# Designing a nanobody against an aspartate–tRNA ligase

Target, aspartate–tRNA ligase from Sphingomonadales (possibly a single domain): MGCVLSILPASVTAQGKPVPYWASIRTEKAFMRVGPGPDFPIEWVYKRENLPITVVRRHEGFRLVRDPDGAQGWISASLLSETRTAIVIGDGVAEMREKPSADAKLLWRVEPGRTGRLGACKAGWCRFNTEGHQGWIPDKKIYGDGEPAK

Starting nanobody: QVQLVESGGGPVEAGGSLRLSCAASGRTYSNVLMAWFRQAPGKEREFLSVLLIGNDETSIADSVKGRFTMSRDPAKITVYLQMNGLKPEDTAVYYCAADRKNSDGRVDALSGYDDWGQGTQVTVSS

In silico complex, binder last:
């Protein structure tokens, strides 16, 4: 009785994923507010569609998110998607290849700051699609793969 | 390039109401910030409100909350500022501004607007 009830809250009651979980900004612009509601002031505007962010808390129609730089704030759930995305990070271009191997044919060079849809990852490589260009990208050159930090 | 044209200003008695309009000319756009500012003589420009075209979220400055509201015409890129309970200290030139650029990352919601109208004068008499 008590054990079943104590493990139900996030997974069993169909309430959605436990926090933290990956999400992404689905619009070209999104308000980031200081609190969970339309009456709270806007502090920032995000101007990057498909930016990977971590949802760390829910409150009604709003989500407390953490961005790639560690900044936190509240965004309306209507501006977010659970579609997995990534952003290219680090110094210099990331090389996308035909296969998940450093010896594979180079397909694309991608500048830091580019976002895209994230696919399956294996052997240190992830499937990545940015503006219709697809290939395997080294996971160390992206943010948004694996499990979100707590 | 878009042009912004404010209208609806003019003289009004204290306690009265005005509705300002800002019409965008040129290309239609679907995901843009539109904002209202004002500037009284000898003072710095003051942020009043912003609306995100897309989901119609708004934010309004504390100094005018409860008296001013921002809205838009869903059929076109026109935004409104409804001003009620006007006071002599609301006398200013009122500006519409828009941010159309897709710049990277995270920016301050109170700055960085690309396009500005020429303004419309509101004069509130006591």
């Amino acid at each position: 009785m008590g054990c079943v009830l104590s493990i139900l809250p996030a997974s069993v009651t169909a309430q959605g994923k436990p926090v933290p979980y990956w999400a992404s900004i689905r619009t070209e612009k999104a308000f980031m507010r200081v609190g969970p509601g339309p009456d709270f002031p806007i502090e920032w505007v995000y101007k990057r569609e498909n930016l990977p962010i971590t949802v760390v808390r829910r409150h009604e129609g709003f989500r407390l998110v953490r961005d790639p730089d560690g900044a936190q704030g509240w965004i309306s759930a209507s501006l977010l998607s659970e579609t997995r995305t990534a952003i290219v990070i680090g110094d210099g271009v990331a090389e996308m290849r035909e296969k998940p191997s450093a010896d594979a044919k180079l397909l694309w060079r991608v500048e830091p700051g580019r976002t895209g849809r994230l696919g399956a990852c294996k052997a240190g490589w992830c499937r990545f699609n940015t503006e219709g260009h697809q290939g395997w990208i080294p996971d160390k050159k992206i943010y948004g793969d694996g499990e979100p930090a707590k | 390039q878009v042009q912004l044209v404010e209208s609806g200003g003019g003289p009004v008695e204290a306690g009265g109401s005005l509705r300002l309009s800002c019409a965008a000319s040129g290309r239609t756009y679907s995901n843009v910030l539109m904002a209202w500012f004002r500037q009284a003589p000898g003072k710095e420009r003051e942020f009043l409100s912003v609306l995100l075209i897309g989901n119609d979220e708004t934010s309004i400055a504390d100094s005018v909350k409860g008296r001013f509201t921002m809205s838009r015409d869903p059929a076109k890129i026109t935004v409104y500022l409804q001003m009620n309970g006007l006071k002599p200290e609301d006398t200013a030139v009122y500006y519409c501004a828009a941010d159309r650029k897709n710049s990277d990352g995270r920016v301050d919601a109170l700055s960085g607007y690309d396009d500005w109208g020429q303004g419309t004068q509101v004069t509130v008499s006591s």

The site centers on target strands carrying F31, R33 and E43 through Y46, bordered by loop residues such as K29, I42, K47 and R48. The nanobody's CDR1 and CDR2 loops gather around target K29 and F31, while CDR3 runs along the stretch from I42 to R48. Nanobody numbering is sequential, with no antibody scheme.

All structures and binding outcomes here are computed, not measured. Mutations are always in the nanobody, and each design is built from and compared with the incumbent, the best so far.

## CDR2 and CDR3 along the target's strands

Following E to D at position 57, S to T at 103 and D to E at 104, how does the nanobody compare with the starting design?

Result: It is predicted to bind better, and becomes the incumbent. The shorter D57 still touches target F31 but loses the salt bridge to R33. E104 keeps the salt bridge to target R48, and T103 only grazes K47. Nearby, nanobody A109 gains a backbone hydrogen bond with target E43 and contact with W44, and nanobody R106 reaches target A71. A better-seated CDR3 may explain the gain, though no single mutation can be credited.

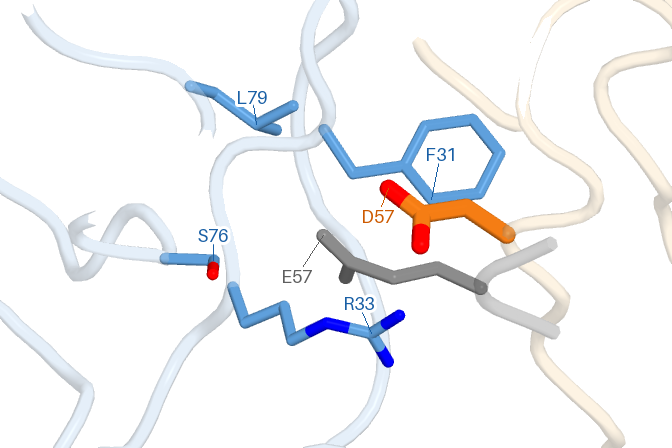
E to D at position 57 near target F31 and R33, with the old side chain gray, the new one orange and target residues blue. Throughout, dashed lines are the polar contacts of just the one model drawn; the text follows the consensus of the predictions, so the two can differ.

What is expected from D to Y at position 57, D to N at 99 and R to G at 106?

Result: Binding is likely much impaired, and no reliable complex emerges. In the incumbent, D57 touches target F31, D99 pairs with K29 and K47, and R106 pairs with D67 and D69 while lying against W44 and Y46. Removing both sets of salt bridges is a plausible cause.

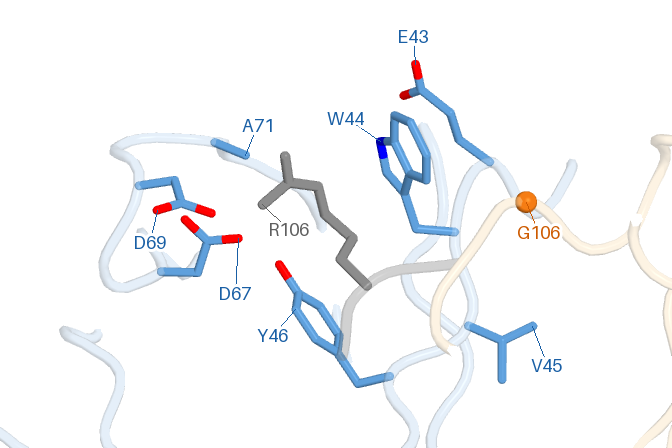
R to G at position 106, overlaid on the incumbent's pose near target W44, Y46, D67 and D69.

Is a design with L to I at position 52, V to L at 107 and D to E at 108 a stronger binder or a weaker one?

Result: A far weaker one, by prediction, with no dependable placement. L52 normally rests on target K29 and F31, V107 pairs its backbone with V45, and D108 lies against W44. Each swap preserves chemistry but alters shape, which suggests a close fit at one or more of these positions.

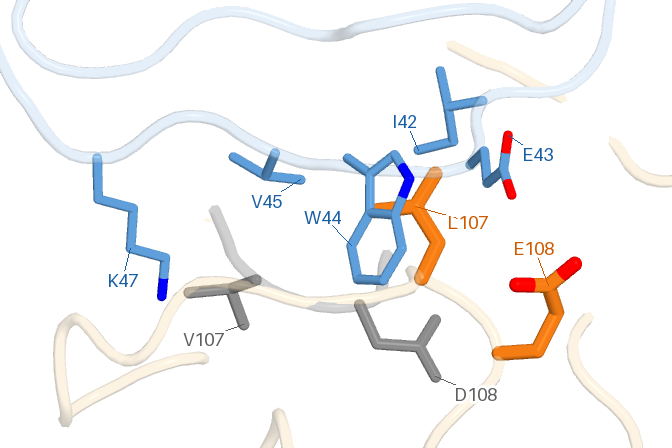
V to L at position 107 and D to E at 108, overlaid on the incumbent's pose beside target W44, V45 and K47.

Would N to M at position 55, G to I at 105 and R to G at 106 weaken binding or strengthen it?

Result: Weaken it greatly, the prediction says. M55 makes fuller contact with target L79, but position 105 loses its backbone bond with K47, and position 106 its salt bridges to D67 and D69. Nanobody V107 also loses its backbone bond with target V45. Despite new contacts from nanobody T103 and E104, CDR3 appears to slip off its backbone pairing.

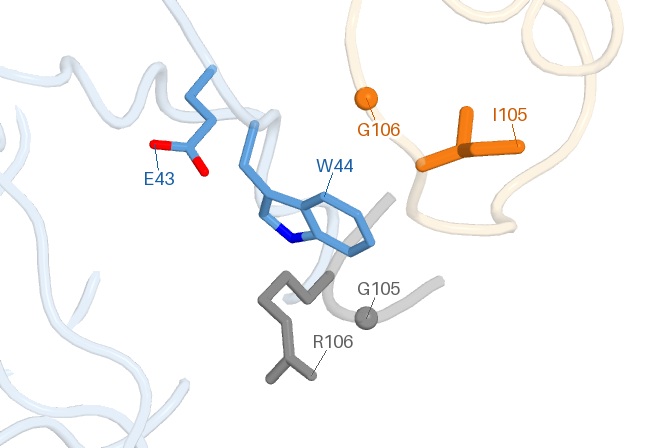
R to G at position 106 and G to I at 105 near target E43 and W44, with the incumbent overlaid on the new pose.

## CDR1 and CDR2 around target K29 and F31

What does L to I at position 33 do to affinity?

Result: It reduces predicted affinity. I33 keeps leucine's contacts with target F31 and V45 and adds K29. Elsewhere, nanobody D57 gains a salt bridge to target R33, while nanobody R106 leaves target A71. These contacts do not explain the decline, though isoleucine's branch near the backbone may fit less comfortably.

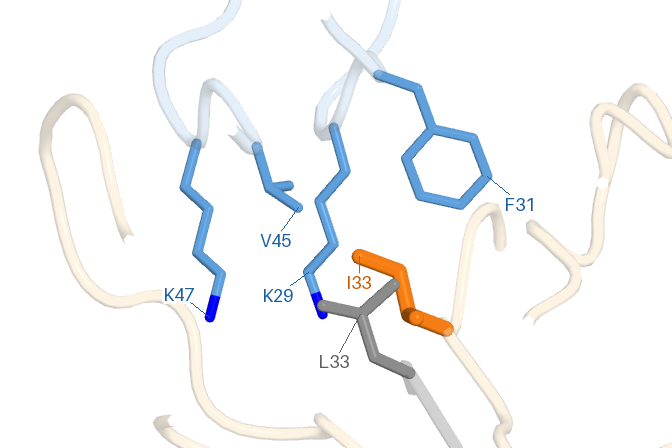
L to I at position 33 among target K29, F31 and V45.

Following V to Q at position 32, how does the design compare with the incumbent?

Result: It binds better in the model, and Q32 is carried forward. Both side chains only brush target K29, so the contacts offer no explanation.

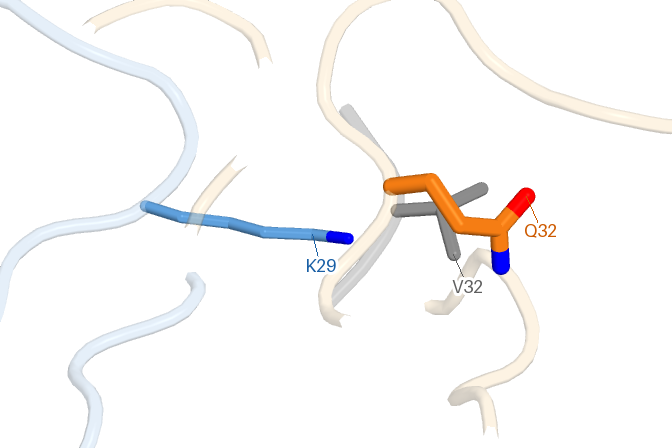
V to Q at position 32 beside target K29.

What outcome is expected from L to F at position 52, S to M at 59 and D to N at 108?

Result: Binding is likely far poorer, with no trustworthy pose. L52 sits against target K29 and F31, and the small S59 against I42, so larger replacements may crowd the interface. N108 also removes a charge next to target W44.

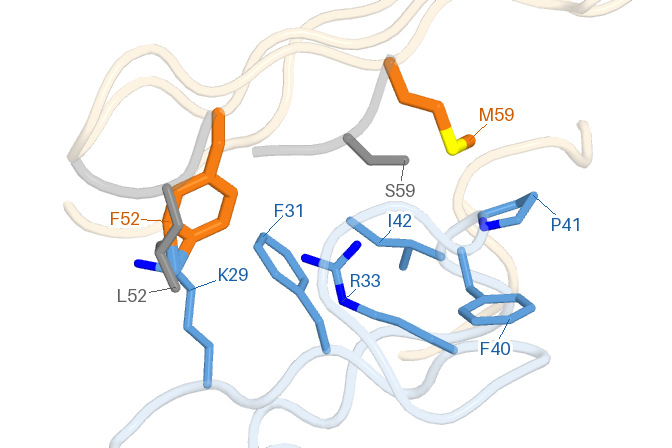
S to M at position 59 and L to F at 52, near target K29, F31 and I42.

Which describes the design with L to V at positions 33 and 52 and N to Q at 55: stronger or weaker?

Result: Much weaker, as modelled. Both leucines touch target F31, and neither valine does. V52 keeps only K29, while Q55 drifts from target L79 toward T27 and K29. The shorter side chains probably leave the aromatic ring poorly covered.

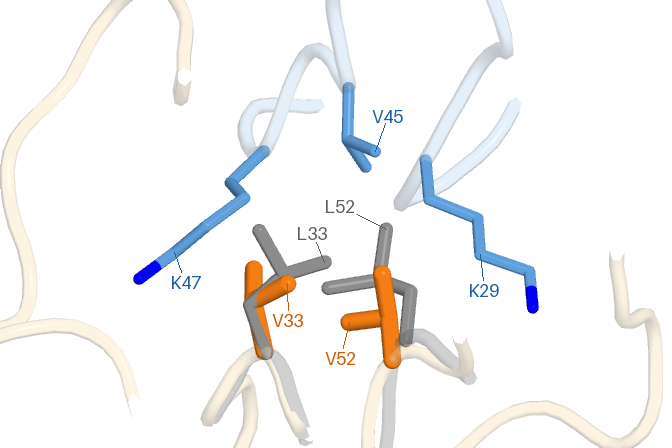
L to V at positions 33 and 52 near target K29, V45 and K47, with the incumbent overlaid on the new pose.

## The rim and the charged contacts

Would D to W at position 57, S to W at 59 and D to V at 108 make binding weaker or stronger?

Result: Far weaker, most likely, and the model cannot place the nanobody with confidence. The original small side chains already reach target F31, I42 and W44, respectively, so there may be no room for two tryptophans.

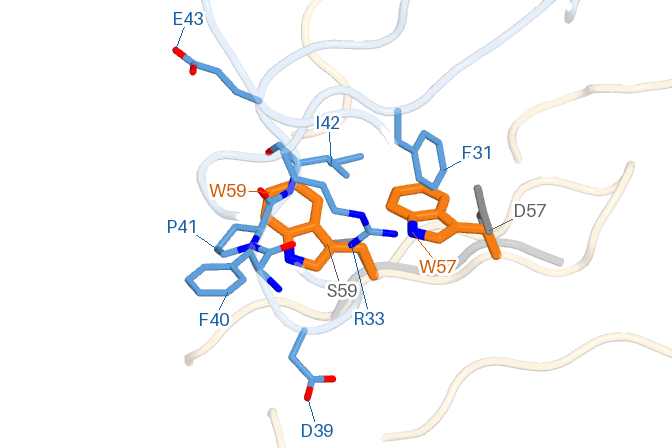
D to W at position 57 and S to W at 59, overlaid on the incumbent's pose near target F31, R33 and I42.

What do N to I at position 31, L to F at 52 and E to L at 104 do to affinity?

Result: They sharply reduce predicted affinity and leave the pose uncertain. Isoleucine cannot make N31's side-chain hydrogen bond to target E28. F52 adds bulk by target F31, and L104 removes an acid lying loosely by K47 and R48. Any of these could contribute.

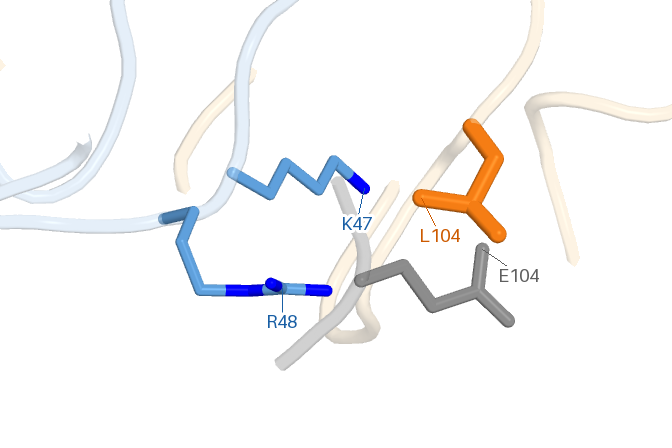
E to L at position 104, overlaid on the incumbent's pose beside target K47 and R48.

Following L to N at position 33, K to R at 101 and R to E at 106, how does binding compare?

Result: It is computed to be far worse, without a settled pose. E106 would face target D67 and D69 with like charge, and the polar N33 replaces a hydrophobic contact with F31. K101 has no steady target contact in the incumbent, making it a less obvious suspect.

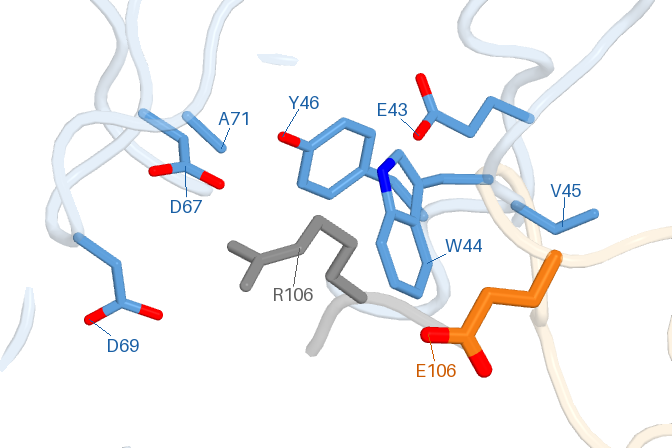
R to E at position 106, overlaid on the incumbent's pose near target W44, Y46, D67 and D69.

## Around target V45, K47 and R48

What is the expected outcome of T to Y at position 103?

Result: Binding is likely greatly impaired. Threonine skims target K47 and R48, whereas tyrosine settles on V45. Nanobody D57 gains a salt bridge to target R33, but nanobody V50 loses target F31 and I42. The large ring seems to win its contact by shifting the whole nanobody.

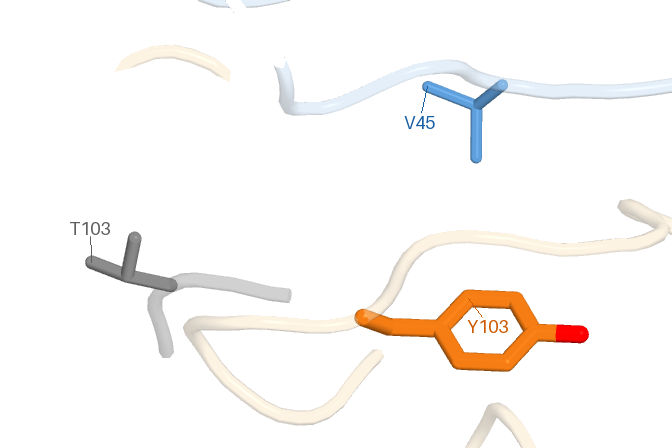
T to Y at position 103 beside target V45, with the incumbent overlaid on the new pose.

Is a design with D to G at position 56, N to P at 102 and G to Q at 112 stronger or weaker?

Result: Stronger, by prediction, and it becomes the incumbent. Q112 lies against target V45 and hydrogen-bonds to K47, which glycine barely reaches. Nanobody T103 also gains a backbone bond to target K47. Position 56 makes no steady contact either way, and position 102 still only skims K47, though proline may stiffen the loop. Q112 offers the most visible explanation but is not tested alone.

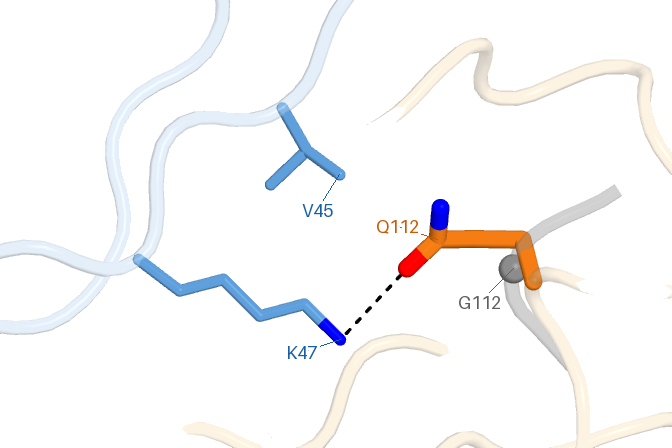
G to Q at position 112 beside target V45 and K47.

Would E to K at position 104 weaken binding or strengthen it?

Result: Weaken it severely, most likely, as no credible pose is found. In the current incumbent, E104 lies along target Y46, K47 and R48, hydrogen-bonds to the backbone of the latter two and forms a salt bridge with R48. Lysine presumably turns that attraction into repulsion.

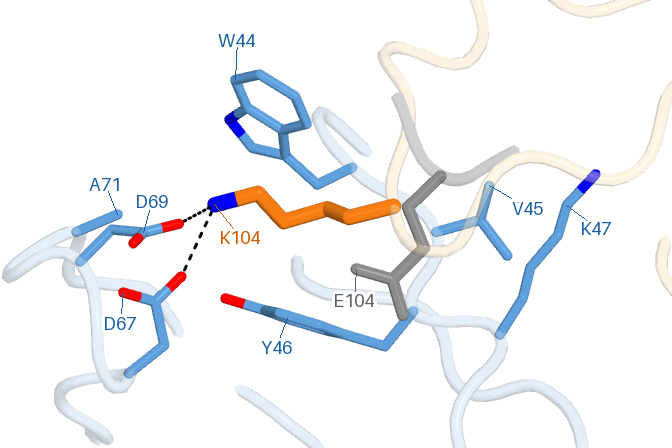
E to K at position 104, with target W44, Y46 and K47 drawn.

What do L to F at position 33, L to I at 52 and T to I at 103 do to affinity?

Result: They lower predicted affinity steeply, and the pose becomes unreliable. Both leucines contact target F31, so reshaping them together may spoil that fit. T103 bonds to target K47 through its backbone, which isoleucine could in principle still do.

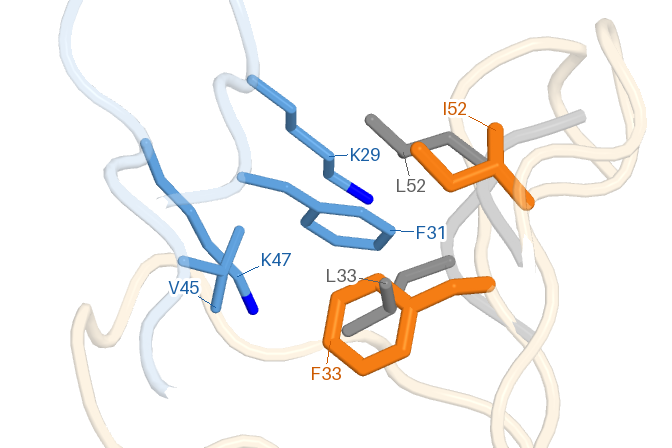
L to F at position 33 and L to I at 52, near target K29, F31 and V45.

Following D to E at position 99, how does the design compare with the incumbent?

Result: It is predicted to bind far worse. E99 keeps the salt bridges to target K29 and K47, but nanobody Q112 loses contact with target V45. The extra methylene may disturb CDR3, although the contacts hardly account for so large a drop.

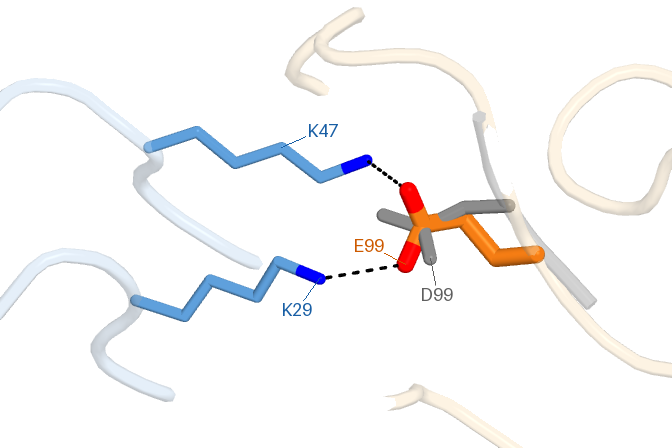
D to E at position 99 near target K29 and K47.

## What this target wants

The best design is predicted to bind far better than the start, with a confidently modelled interface. It carries Q32, G56, D57, P102, T103, E104 and Q112.

Final nanobody: QVQLVESGGGPVEAGGSLRLSCAASGRTYSNQLMAWFRQAPGKEREFLSVLLIGNGDTSIADSVKGRFTMSRDPAKITVYLQMNGLKPEDTAVYYCAADRKPTEGRVDALSQYDDWGQGTQVTVSS

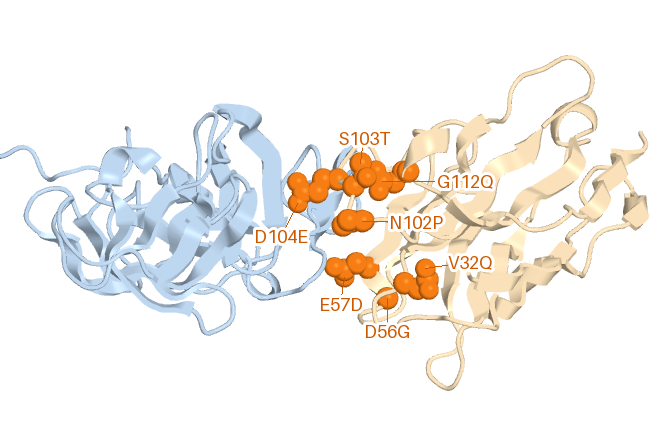
The final complex, with the target pale blue, the nanobody pale orange and side chains that differ from the start as orange spheres.

The predictions favor medium-sized hydrophobic side chains around target F31, supplied by nanobody L33, V50, L52 and V107. Every design replacing either leucine fares worse, though only position 33 is tested alone. Nanobody N31 and S59 add hydrogen bonds at the edges, to target E28 and the I42 backbone.

They also favor acids facing the target's basic residues: nanobody D99, at aspartate's length, for K29 and K47, and nanobody E104 for R48. Q112 suits the spot by target V45 and K47. CDR3 pairs its backbone with the target strand, in the final model through G105 to target V45 and V107 to target E43. Arginine appears preferred at 106, where it now meets target E43 and W44, though it is only ever changed alongside other positions.

The predictions argue against a positive charge at 104, a longer acid at 99 and a large ring at 103, and less directly against bulk at 57 and 59. Even a conservative swap, or one that adds a contact, can lower predicted binding here.